A protein surface rich in leucine, isoleucine and methionine poses a problem of fit: its side chains offer few directional bonds, so a binder has to cover them closely while accommodating the charges nearby. This site on an archaeal Roadblock/LAMTOR2 domain-containing protein was such a surface, spread across helices and strands.

The target sequence: MEILSRIDEATNLLEDLQQRVPDLNDLAIARTNGLIIVSLRKSISVGDNKSERLLGGMASALFSISKRAAEKLLKGNFNSLNIEIDTGNIFLIYTGKVILIALTKKDPNLGLLSLELEDAAEKLNTIFK

The starting design, an 84-residue helical minibinder: DAIEQFKQALKFLAINMIAFINAAPDSDKKGKKQLAKLLKDFKTVAKKLQKFLDSPDEKAEKKLAKAVKKAKKNIKKYKKNKKQ

The predicted pose of the binder on its target:
Amino acid sequence: MEILSRIDEATNLLEDLQQRVPDLNDLAIARTNGLIIVSLRKSISVGDNKSERLLGGMASALFSISKRAAEKLLKGNFNSLNIEIDTGNIFLIYTGKVILIALTKKDPNLGLLSLELEDAAEKLNTIFK
Amino acid sequence: DAIEQFKQALKFLAINMIAFINAAPDSDKKGKKQLAKLLKDFKTVAKKLQKFLDSPDEKAEKKLAKAVKKAKKNIKKYKKNKKQ
Repeated sequence: MEILSRIDEATNLLEDLQQRVPDLNDLAIARTNGLIIVSLRKSISVGDNKSERLLGGMASALFSISKRAAEKLLKGNFNSLNIEIDTGNIFLIYTGKVILIALTKKDPNLGLLSLELEDAAEKLNTIFK
Repeated sequence: DAIEQFKQALKFLAINMIAFINAAPDSDKKGKKQLAKLLKDFKTVAKKLQKFLDSPDEKAEKKLAKAVKKAKKNIKKYKKNKKQ
């Protein structure tokens, strides 16, 4: 009951975020071990558990590598990353308990994205204490 | 240096992740085979990158570079086919 309420609250948060920020293609929330908690994927995204596990595993691997690099190469704590590629951006934001994953279109409004994603991460930190 | 090699490999992993997410729902038989290669390449690059971060010696660097080179070739093939 309480877990389902938190998932519903997080889903509503991501749905509202996607409406307000048209540059967003996909949003997801994952635990650090790769378990997807909420996923808002566009179009005919299928409920294939194997595909969802692989997506979660990819996000978990990126988080783990980035955290290790921050510690070993930069002597720091990982907070977030933004990877710009030719087809869009990948944002991974660590909220302290879960990972917020955002995939964007090419050439997004970075100012708006930064503000909205940071706000969402703070709210997620409250939801998933 | 190690930071630049990390950035290049991380960017490559991100490209594979996006390719998988974008292609999986609508893939035909040929596209599914290419996605399987991209996924395999992602796992290989991720494994070699973790080994490089743990022990950034010349041997680990060469293995990582080889994995990235192979994966870049497969991404080029995927992009060419997607334009159809």

Every structure and every effect on binding described here came from computation, with nothing measured experimentally. Each candidate was made from, and compared with, the best design so far, called the reference. The starting design filled that role first, although it could not be placed reliably on the target.

## Candidate 1: F6E/P25Y

F6E/P25Y was predicted to be deleterious. It put a charge in place of an aromatic ring in the binder's first helix and replaced a rigid loop proline with tyrosine. Neither design had a dependable binding geometry, so contacts could not explain the result.

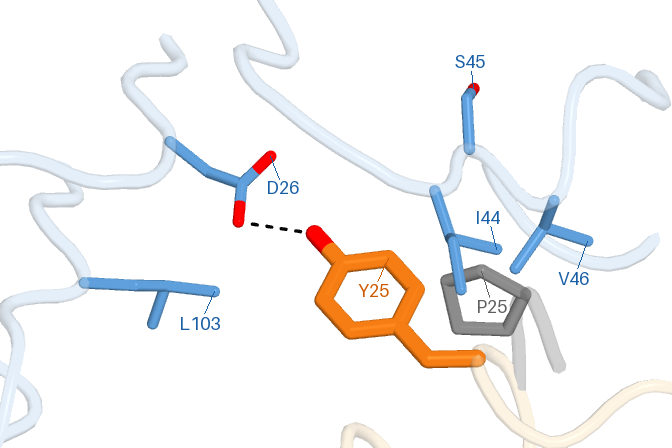
P25Y near target Asp26, Ile44 and Ser45, with the old binder laid onto the new pose (old side chain gray, new orange, target residues blue). Dashes in these pictures mark polar contacts in a single prediction; the text goes by what most predictions agree on, which may be fewer bonds.

## Candidate 2: A46L/L53F

Enlarging two nonpolar side chains in the second helix, A46L/L53F, was predicted to be neutral. The binder's placement stayed uncertain, and neither swap was kept.

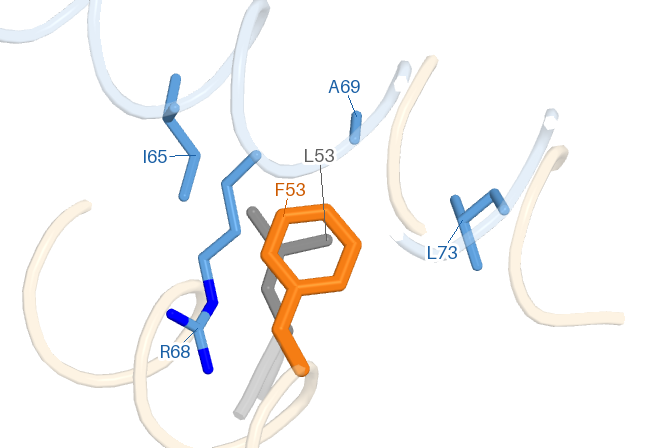
L53F beside target Ile65, Arg68, Ala69 and Leu73.

## Candidate 3: F6R

F6R gave a poorer predicted binder. There were again no trustworthy contacts, but this single swap suggested that a flexible, charged side chain was a poor substitute for the nonpolar ring.

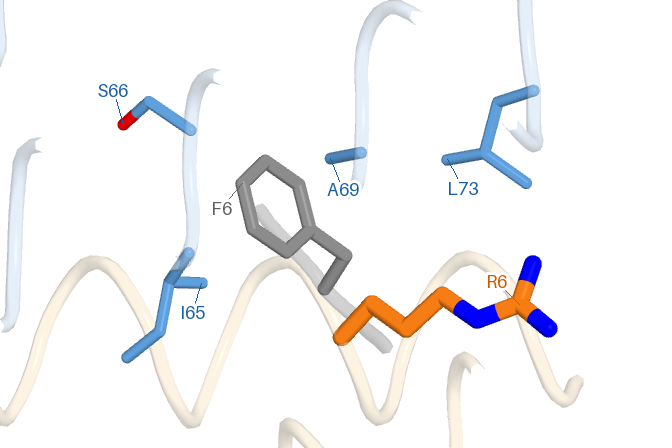
F6R with target Ile65, Ala69 and Leu73.

## Candidate 4: L39Y

L39Y, in the second helix, was predicted to be strongly beneficial. The binder now had a well-defined placement, with Tyr39 resting against Leu54 and Met58 on a target helix. The broad ring probably covered this nonpolar patch better than leucine could. This candidate became the reference.

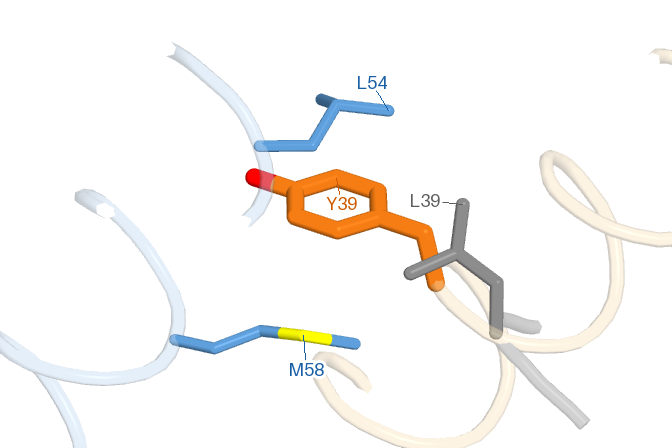
L39Y beside target Leu54 and Met58.

## Candidate 5: F20I/I21M

F20I/I21M, late in the first helix, made a better predicted binder. Ile20 kept the old ring's contacts with target Leu54 and Met58 but gave up Ser51. Where Ile21 had met only target Leu55, Met21 also reached Ser51, Met58 and Leu103, and its backbone hydrogen-bonded to Arg41.

Elsewhere, binder Met17 traded target Leu55 for Leu62 and Ile90, binder Pro25 gained Ile44, and binder Asp54 left Arg68. Methionine's flexible reach plausibly helped, though neither swap was tested alone. Both were carried forward.

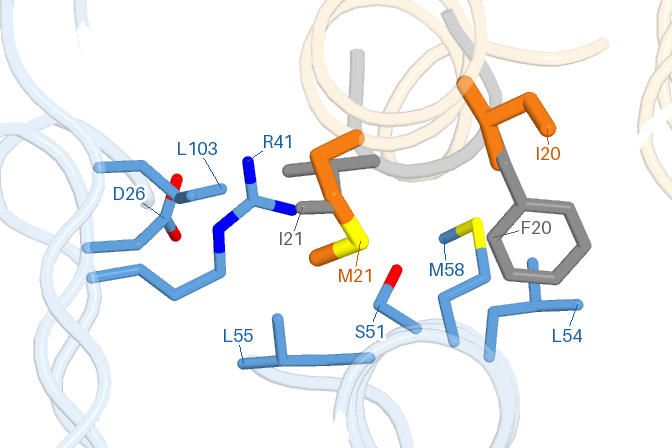
F20I/I21M among target Arg41, Leu54, Leu55, Met58 and Leu103.

## Candidate 6: A2E/I20M

A2E/I20M was predicted to be strongly deleterious. Near the binder's N-terminus, Glu2 only grazed target Leu73, as alanine had. Met20 kept target Met58 but lost Leu54, while binder Tyr39, Met21 and Leu10 lost target Met58, Ser51 and Leu81, respectively. Disturbed packing may have outweighed a new salt bridge from binder Lys79 to target Asp86, but the two swaps' effects could not be separated.

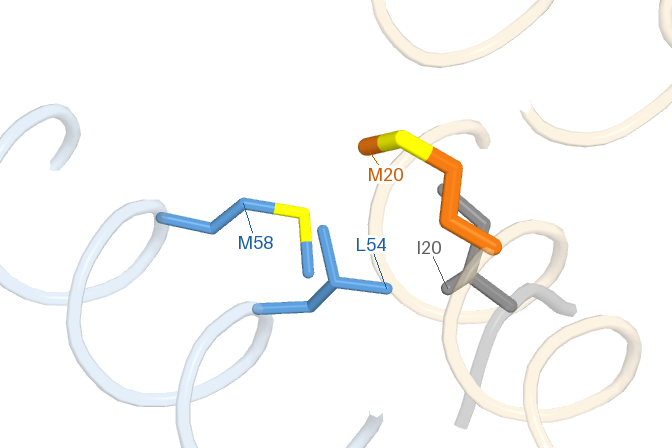
I20M next to target Leu54 and Met58.

## Candidate 7: F42V

F42V produced a far poorer predicted binder. From the second helix, Phe42 had covered target Met58 and Leu62, whereas valine made no lasting contact. Binder Leu13 and Met17 also lost Leu62, and Met17 lost Ile90. New contacts from binder Leu10 to Leu62 and from Lys11 to the backbone of target Glu84 did not compensate. The ring apparently supported its neighbors' packing as well as its own.

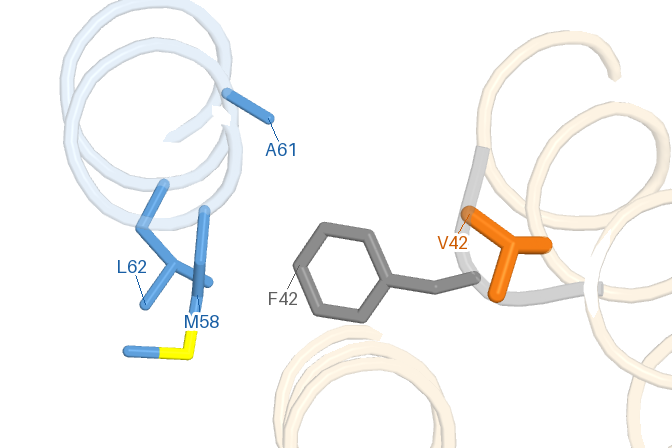
F42V facing target Met58, Ala61 and Leu62.

## Candidate 8: F6W

F6W was predicted to be deleterious. Phe6 had lain against target Ile65, Ala69 and Leu73, and tryptophan retained only the first two. Its larger double ring may have fitted awkwardly along this helix.

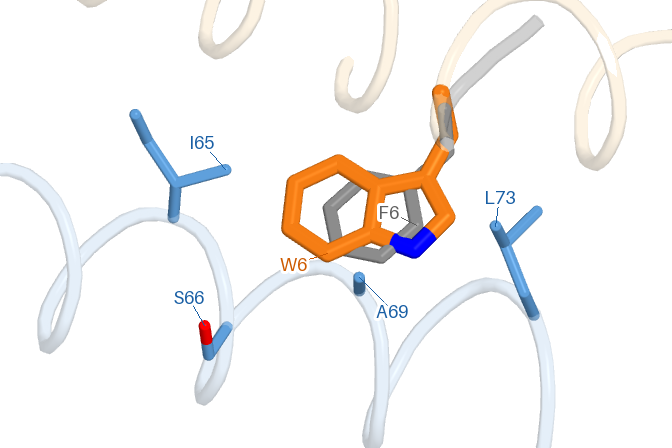
F6W alongside target Ile65, Ala69 and Leu73.

## Candidate 9: I3F

The prediction for I3F, early in the first helix, was neutral. Both side chains leaned on target Leu73, so the ring found no additional partner, and the reference stood.

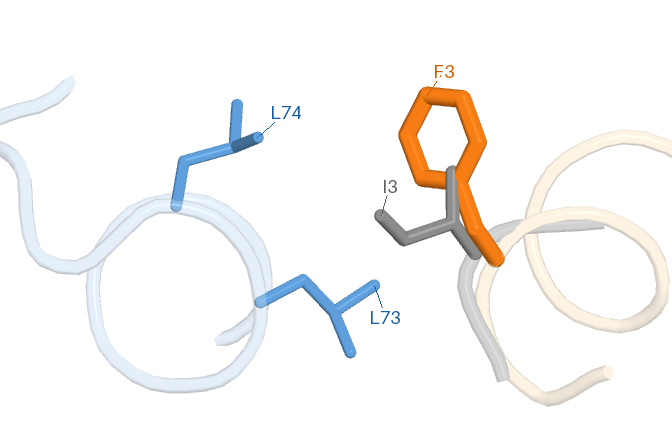
I3F near target Leu73 and Leu74.

## Candidate 10: I3S/L10Y

I3S/L10Y was a poorer predicted binder. Ser3 let go of target Leu73. Binder Leu10 had touched target Leu81 and Ile83; tyrosine kept Ile83, exchanged Leu81 for Ile65 and hydrogen-bonded to Ser66. A buried hydroxyl gives up its bonds to water, so that new bond may have earned little, though either swap could have caused the decline.

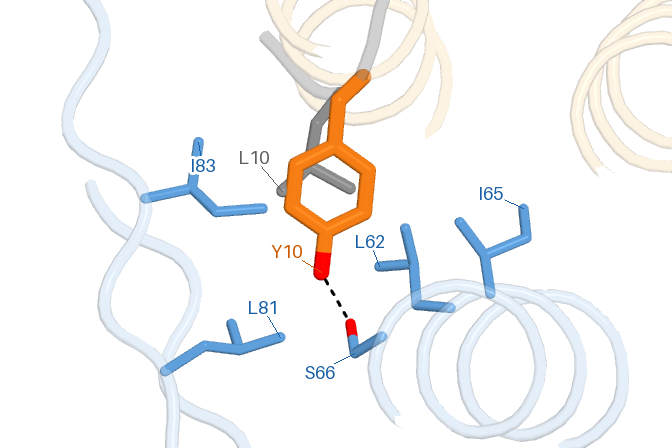
L10Y amid target Ile65, Ser66, Leu81 and Ile83.

## Candidate 11: M17F

M17F was predicted to be neutral. In the first helix, phenylalanine preserved methionine's contacts with target Met58, Leu62 and Ile90 and added Leu55 and Leu103, while binder Met21 lost Ser51. The pocket seemed to accept either nonpolar side chain without rewarding the extra bulk, and methionine stayed.

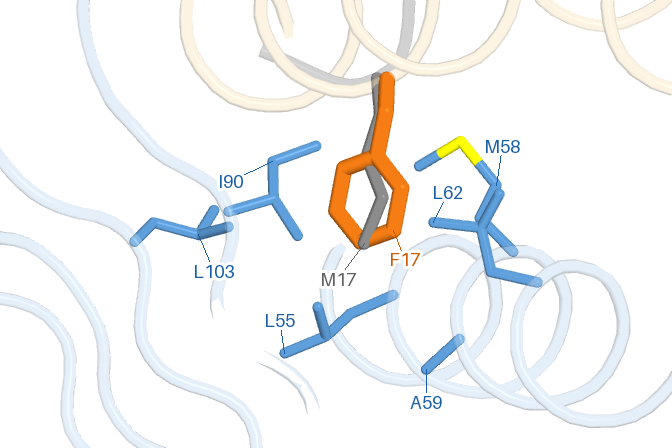
M17F surrounded by target Leu55, Met58, Leu62, Ile90 and Leu103.

## Candidate 12: F6A

F6A yielded a much poorer predicted binder. Without the ring that had covered target Ile65, Ala69 and Leu73, the complex could no longer be modelled with confidence. A methyl group was presumably too small to secure this end of the helix.

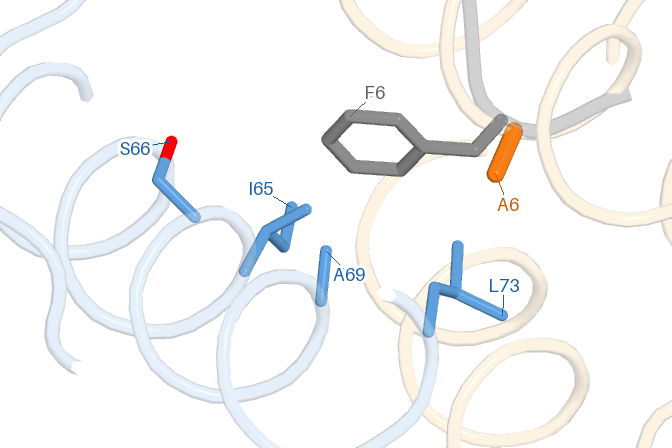
F6A laid onto the earlier design's pose, near target Ile65, Ala69 and Leu73.

## Candidate 13: I3D/K32W

Together, I3D/K32W were predicted to be neutral. In the second helix, Lys32 had only brushed target Lys50, whereas tryptophan settled against Lys50, Ser51 and Leu54. Meanwhile, binder positions 3 and 6 lost target Leu73, and Leu10 lost Leu81. Gains at one end may have cancelled losses at the other, and neither swap was retained.

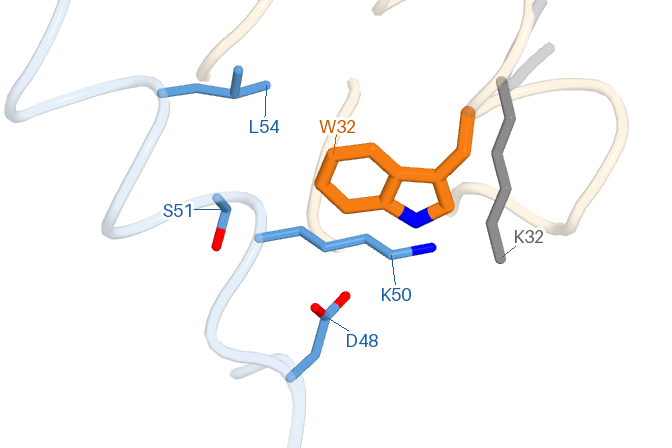
K32W beside target Lys50, Ser51 and Leu54.

## Candidate 14: N22E/K32R

N22E/K32R was neither a better nor a poorer predicted binder. Like the asparagine before it, Glu22 in the first helix scarcely reached target Arg41, despite their opposite charges. Arg32 put its positive charge near target Lys50, and binder Leu10 lost Leu81. Water may have screened these peripheral charges. The reference was unchanged.

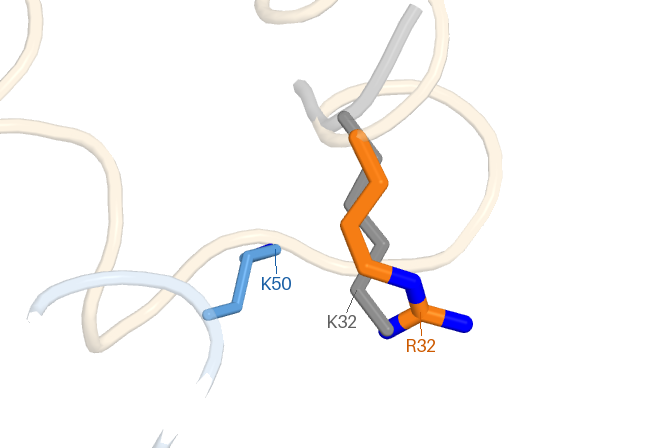
K32R near target Lys50.

## Candidate 15: I20M/M21I

I20M/M21I was predicted to be deleterious. Met20 again lacked the contact with target Leu54. Ile21 retained the backbone hydrogen bond to target Arg41, along with Leu55 and Met58, but missed Ser51 and Leu103; binder Pro25 also lost Ile44. Since the composition was identical, the placement of branched and flexible side chains evidently mattered.

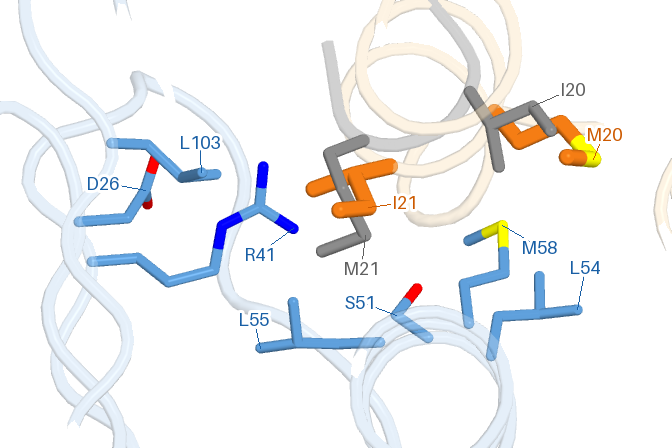
I20M/M21I among target Arg41, Ser51, Leu54, Met58 and Leu103.

## Candidate 16: A2K/K11R

A2K/K11R had a neutral predicted effect and was not kept. Lys2 rested on target Leu73, which alanine had only skimmed, while Arg11 stayed as marginal to target Ile83, Glu84 and Ile85 as lysine had been. Both first-helix positions appeared to lie on a tolerant rim.

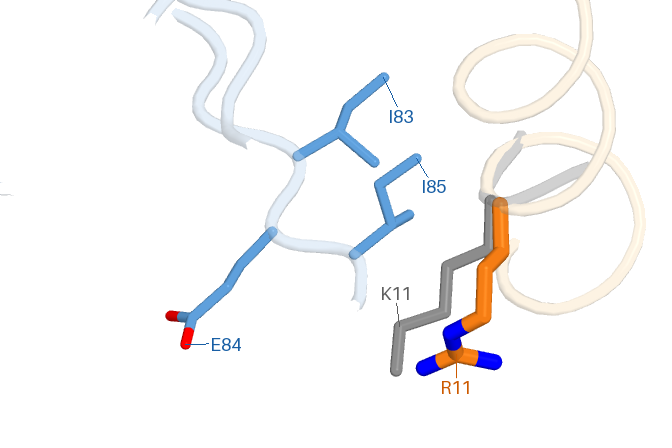
K11R beside target Ile83, Glu84 and Ile85.

## Candidate 17: A2L/F6Y

A2L/F6Y was predicted to be neutral. Leu2 made fuller contact with target Leu73, and Tyr6 held Ala69 and Leu73 but lost Ile65. Either both swaps mattered little or they offset each other, and the reference remained.

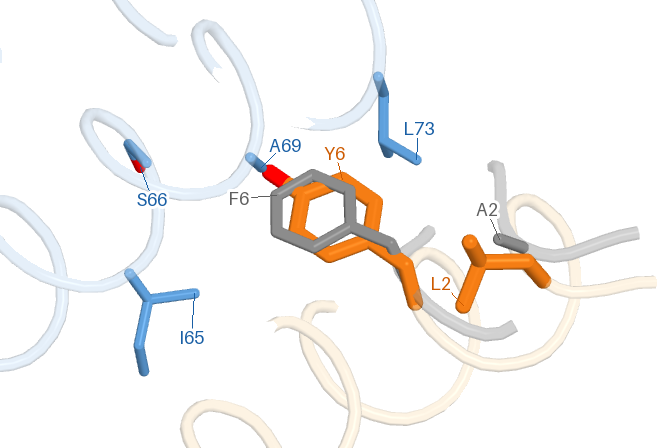
A2L/F6Y along target Ile65, Ala69 and Leu73.

## Candidate 18: F6L/I18L

F6L/I18L was predicted to be beneficial, and both swaps were kept. In the first helix, Leu18 preserved isoleucine's contacts with Ile85, Gly88 and Ile90 on the target's strands and added Leu103. Leu6 touched only target Ala69, giving up Ile65 and Leu73, although binder Ala2 now met Leu73. Binder Leu10 lost Leu81, and Ile20 lost Leu54. Leucine's different branching may have suited the strands, but these mixed changes did not clearly explain the gain or assign it to one swap.

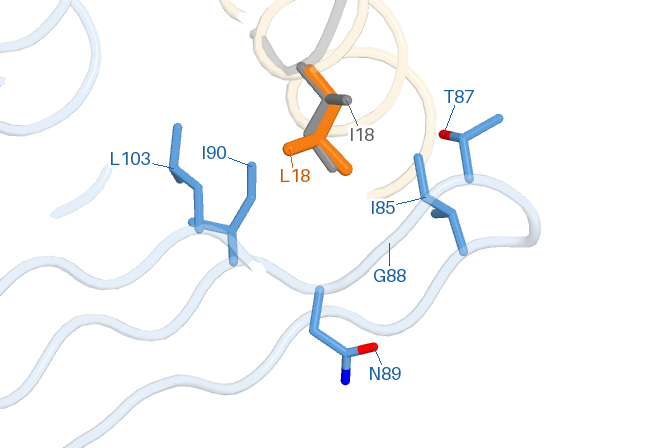
I18L facing target Ile85, Gly88, Ile90 and Leu103.

## The design and its interface

Candidate 18 was the best overall. With F6L/I18L/F20I/I21M/L39Y, it was a far better predicted binder than the start and had a confidently modelled interface.

Its sequence: DAIEQLKQALKFLAINMLAIMNAAPDSDKKGKKQLAKLYKDFKTVAKKLQKFLDSPDEKAEKKLAKAVKKAKKNIKKYKKNKKQ

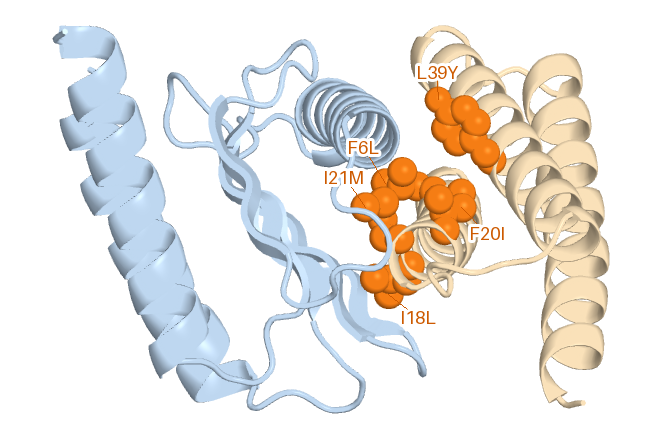
The whole final complex, with the target pale blue, the binder pale orange and side chains that differ from the start as orange spheres.

The predictions favored closely fitted nonpolar packing across both the target's helices and its strands. On the helical side, they favored aromatic rings at binder positions 39 and 42, with tyrosine over target Leu54 and Met58 and phenylalanine over Met58, Ala61 and Leu62. Single swaps supported both choices. In the first helix, they accepted methionine or phenylalanine at 17 and, on the evidence of paired swaps, preferred Leu18 against the strands, Ile20 on target Met58, and Met21 reaching target Leu103.

Position 6 called for a substantial but not oversized nonpolar side chain near target Ala69, such as phenylalanine or, alongside I18L, leucine. Binder Leu10, Leu13, Ala14, Ile15, Leu49 and Leu53 extended the modelled nonpolar face, and Asp54 formed a salt bridge with target Arg68, though their individual contributions were not isolated.

The changes to avoid, by these predictions, were shrinking Phe42, placing alanine, arginine or tryptophan at 6, and probably placing methionine at 20. Extra bulk or charge at the rim brought no net predicted gain in the combinations tried, whereas the right shapes around target Met58 did.